Tracing mutations in a minibinder against a Leptospira EVE domain

The target is an EVE domain-containing protein from Leptospira, possibly a single domain of it: MIINLIRYCLIQPQYSRLLFRETEKQGELFPGLLPVENTIRKAYLCHSSAKHLTPGDILLFYRSEDIRAVVAVGVCECTFRSQDPKEIVRKISQRTVYSLSEIENLTEKEVLVVLFRESRILEKQIGFDELSRMGAVKGPIQSIQKVKEDSLLWLKQRIVE

The starting design is a 70-residue minibinder: MSSRLRRFYEELEDILESFARMARIILKRMEKVVEEGESAEKFEDYLFQLFIVVRVYDSRIRELRESFRQ

The site combines strand residues of the target (I58, V75, E77, R117), loops (including T54, P55 and E118 to I121) and a helix bearing K156 and V160. The binder's first helix runs past target I40, R117, E77 and P55. Its second helix lies against target L5, G56, I58, V75 and V160 and reaches the E118 loop.

All structures and outcomes here are model predictions, and none comes from an experiment. Each mutant is made from the incumbent, the best design so far, and compared with it. Mutations always refer to the binder.

1. R29I, in the first helix, is a large predicted loss. The arginine hydrogen-bonds to target T54 and the backbone of P55, which isoleucine cannot do; it touches target I3 instead. Farther away, binder V53 loses target V75, and binder R55 leaves target I121 and sits near the like-charged target R120. The contacts do not show which change is responsible. The starting design remains the incumbent.

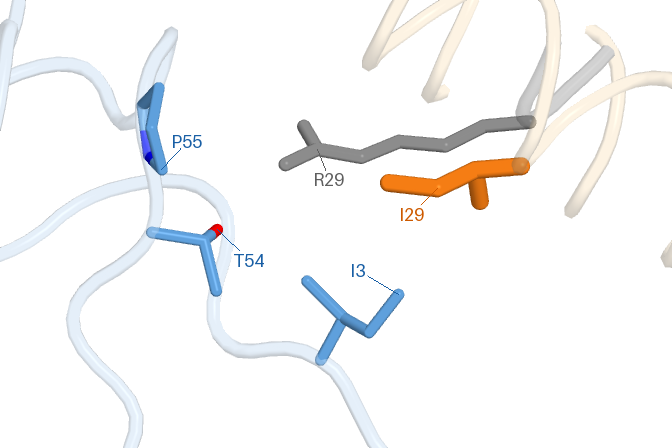
R29I beside target I3, T54 and P55, with the old side chain gray, the new one orange and target residues blue. Each close-up shows one of several predicted models, with close polar atoms joined by dashes; a bond that most other predictions lack is treated as absent in the text.

2. V56Q, in the second helix, scores far below the incumbent and is dropped. Valine rests against target V75, R117 and S119. Glutamine keeps those neighbors and adds hydrogen bonds to the backbone of target R117 and E118, while binder R29 loses target T54 and binder R55 loses target I121. New hydrogen bonds need not help: a longer, polar side chain may fit poorly in a space that suits valine.

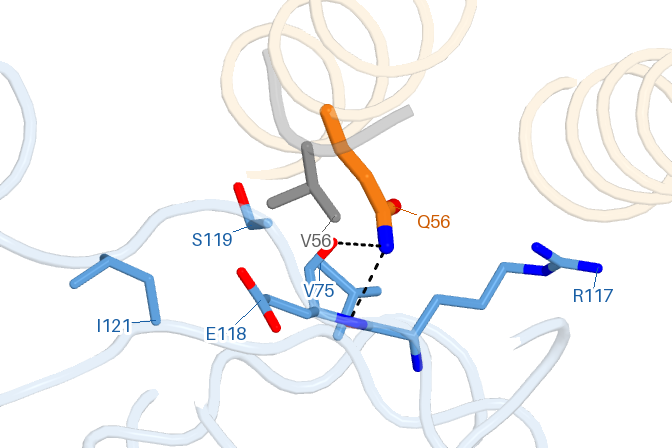
V56Q with target V75, R117, E118, S119 and I121.

3. Q49R is strongly disfavored by the calculation and is discarded. In the second helix, the glutamine lies against target L5 and G56 and hydrogen-bonds to the G56 backbone. With arginine, the model cannot place the binder reliably, so there are no new contacts to read. Plausibly, this close approach to the target's main chain leaves no room for a longer, charged group.

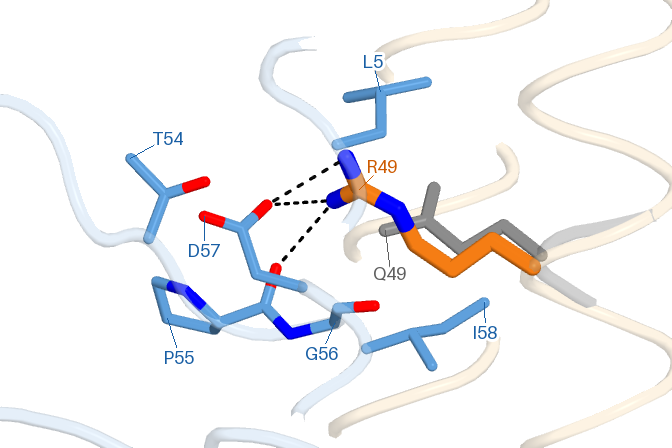
Q49R with target L5, G56, I58 and their neighbors.

4. Q70R scores level with the incumbent, which stays. The glutamine at the binder's C-terminus has no lasting partner on the target. Arginine comes near the target's R21, a like charge, but the pairing has no evident cost, perhaps because a chain end can move away.

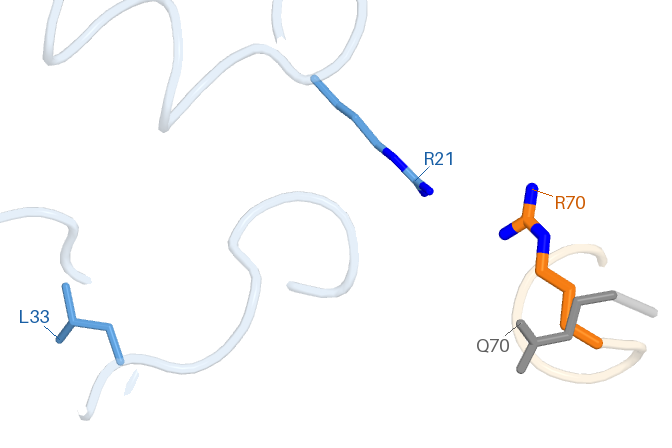
Q70R with target R21 and L33.

5. R60W leaves the prediction about where it was and is not kept. This second-helix arginine forms a salt bridge with target E118 and a hydrogen bond to its backbone, but also sits near the positive target K42. Tryptophan retains the backbone bond and spreads over target V36, T39, I40 and R120. The added nonpolar contact and relief from repulsion may roughly offset the lost salt bridge.

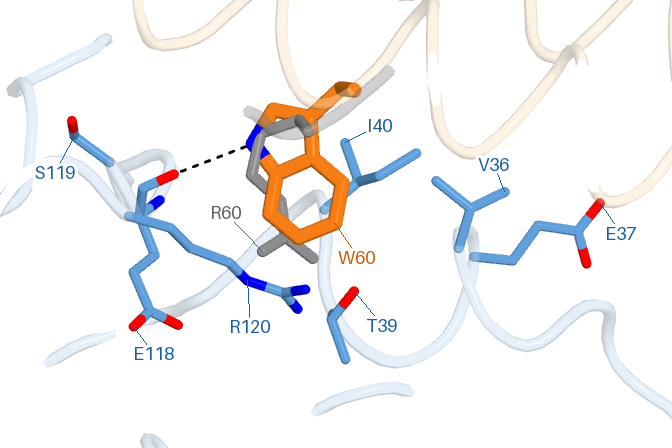
R60W with target V36, T39, I40, E118 and R120.

6. K42L brings neither a predicted gain nor a loss, so the incumbent stands. The binder's lysine, in the second helix, has no consistent contact, and leucine only grazes target M1. A hydrophobic side chain offers little without a surface to bury against.

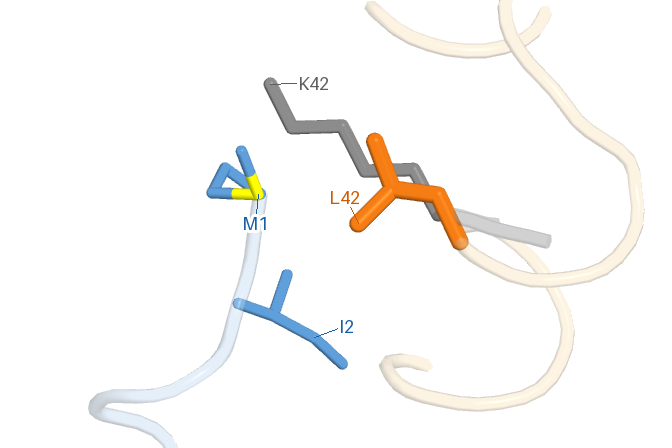
K42L near target M1 and I2.

7. E44F is about as likely to bind as the incumbent, by the model, and is set aside. The glutamate, also in the second helix, only brushes target K156. The phenylalanine ring finds no regular partner, which suggests that this position lies outside the working interface.

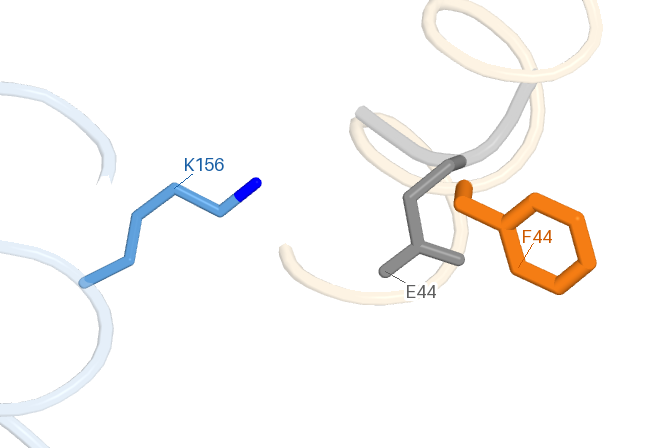
E44F near target K156.

8. E44R also ties with the incumbent and is not adopted. Arginine gives up the glutamate's faint contact with target K156 and makes no lasting one of its own, though binder F48 now reaches target I159. Tolerance of a charge reversal suggests that the glutamate's attraction to K156 matters little.

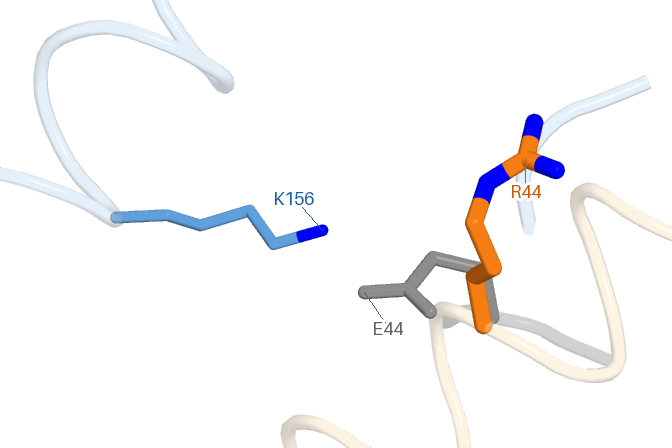
E44R near target K156.

9. R29H makes no appreciable difference to the calculation, and arginine stays. Histidine loses the hydrogen bonds to target T54 and P55 without settling on another partner, while binder M22 gains target V75 and binder E63 gains target N38. Those hydrogen bonds therefore look dispensable, and their loss alone cannot explain R29I. Something particular to isoleucine, perhaps its branched, nonpolar shape, is the likelier problem.

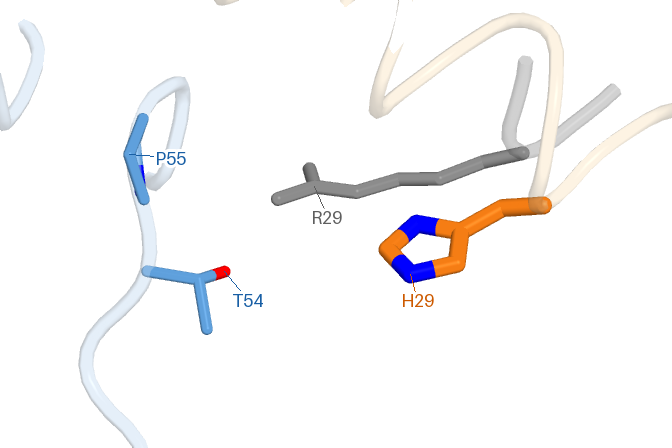
R29H with target T54 and P55.

10. M22I is predicted to bind better and becomes the incumbent. In the first helix, methionine spans target P55 and E77, whereas isoleucine touches only E77. Binder V56 gains contact with target E118, and binder R29 loses its bond to the target P55 backbone. The contacts do not readily explain the gain, though a shorter, less flexible side chain may let the helix seat more closely.

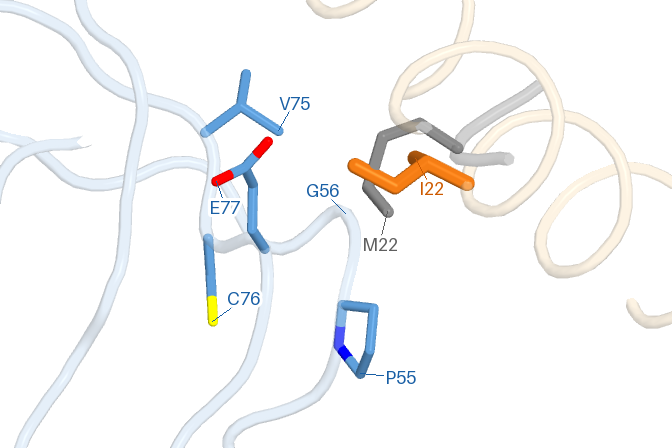
M22I with target P55, G56, V75, C76 and E77.

11. I26V scores about the same as the new incumbent and is not carried forward. Neither side chain at this first-helix position engages the target in any sustained way, so removing a methyl group has little to disturb at the interface.

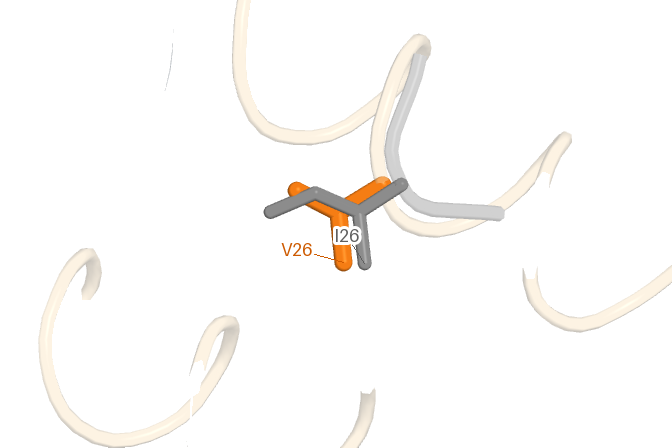
I26V, with no target residue close enough to be drawn.

12. F51L is neutral in the calculation, and phenylalanine is retained. From the second helix, the ring leans on target V160, which the smaller leucine scarcely reaches. This contact seems to contribute little, or at least not to require an aromatic ring.

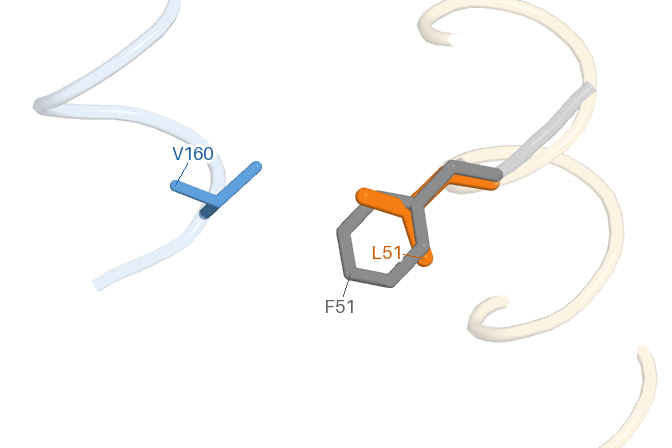
F51L beside target V160.

13. I15E is predicted to bind worse and is rejected. In the incumbent, this first-helix isoleucine lies against target T39. Glutamate forms a salt bridge with target R117, but binder D14 loses its own bridge to that arginine, and binder V56 and R60 lose contacts with target E118. The new acid appears to take over an existing partner while sacrificing nonpolar packing.

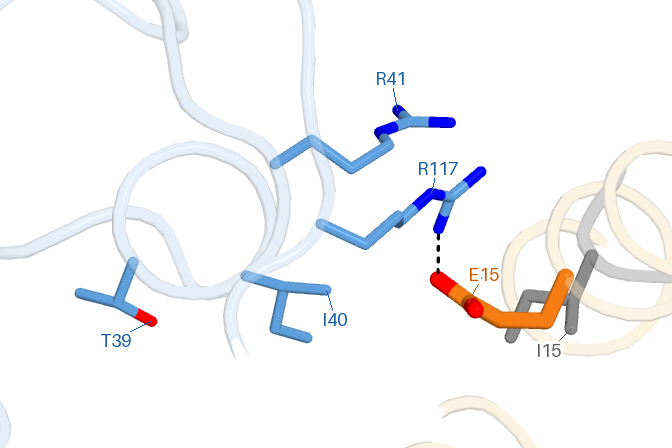
I15E with target T39, I40, R41 and R117.

14. V56K is far less likely to bind, by the model, and valine stays. In the incumbent, valine nestles among target V75, E118 and S119; with lysine, no dependable bound arrangement emerges. Burying a positive charge near target R117 could be costly. Since neutral glutamine also fares badly, length and polarity are the more probable shared cause.

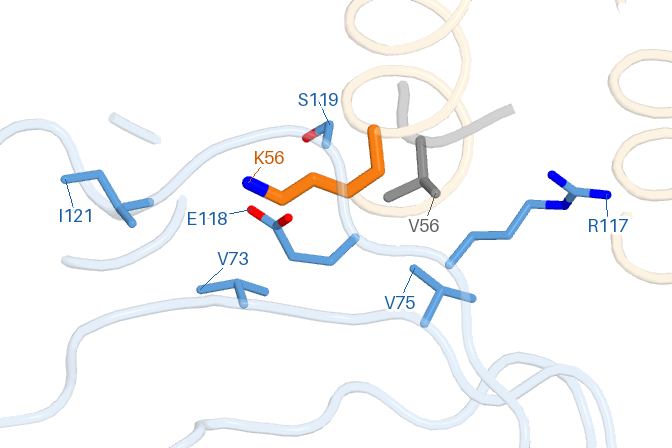
V56K with target V73, V75, R117, E118, S119 and I121.

15. D45P yields no clear predicted change and is not taken up. The second-helix aspartate forms a salt bridge with target K156, while proline makes only glancing contact with target I3 and L5. The bridge appears expendable. Proline often disrupts helices, and the contacts do not explain why it is tolerated here.

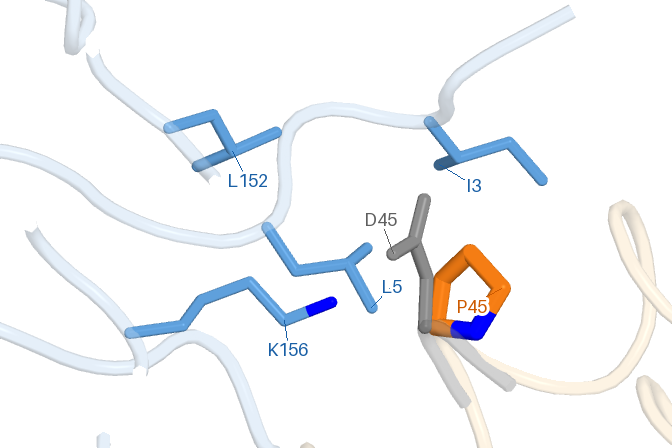
D45P with target I3, L5, L152 and K156.

16. R60L is a predicted gain and becomes the incumbent. In the M22I design, the arginine hydrogen-bonds to the backbone of target N38 and E118. Leucine instead settles against target T39, R117 and S119, and binder V56 trades side-chain contact with target S119 for I121. A compact hydrophobe may suit this patch because it can cover the nonpolar parts of those residues without adding positive charge. Tryptophan's neutral result suggests that shape matters too, although it was tested before M22I.

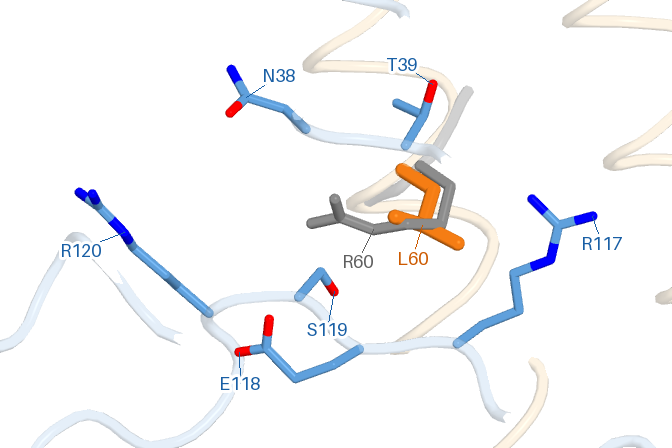
R60L with target N38, T39, R117, E118, S119 and R120.

The best design overall carries M22I+R60L. It scores far above the starting design, and the model is confident in its interface.

Its sequence is: MSSRLRRFYEELEDILESFARIARIILKRMEKVVEEGESAEKFEDYLFQLFIVVRVYDSLIRELRESFRQ

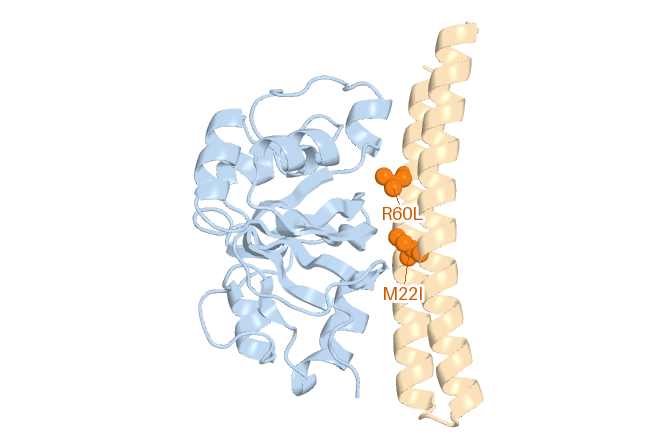
The final complex, with the target pale blue, the binder pale orange and the side chains that differ from the start as orange spheres.

For this target, the predictions favor a closely fitted, mostly nonpolar second helix. Binder F48, I52, V53 and Y57 cover the surface formed by target I58, V75 and V160, though none of these binder residues is varied here. The most sensitive tested positions in that helix are binder 49, where glutamine reaches the target G56 backbone, and binder 56, where a small hydrophobe sits against target V75. At binder 60, leucine is preferred to arginine.

On the first helix, the predictions favor isoleucine at binder 22, beside target E77, and keeping isoleucine at binder 15, against target T39. In the final model, binder E11 and D14 already pair with target R117, and binder S18 hydrogen-bonds to target E77. Binder positions 26, 42, 44, 45, 51 and 70 tolerate the mutations tried but gain nothing from them. The changes to avoid, by the calculation, are long polar or charged side chains at binder 56, arginine at 49, a competing acid at 15 and isoleucine at 29.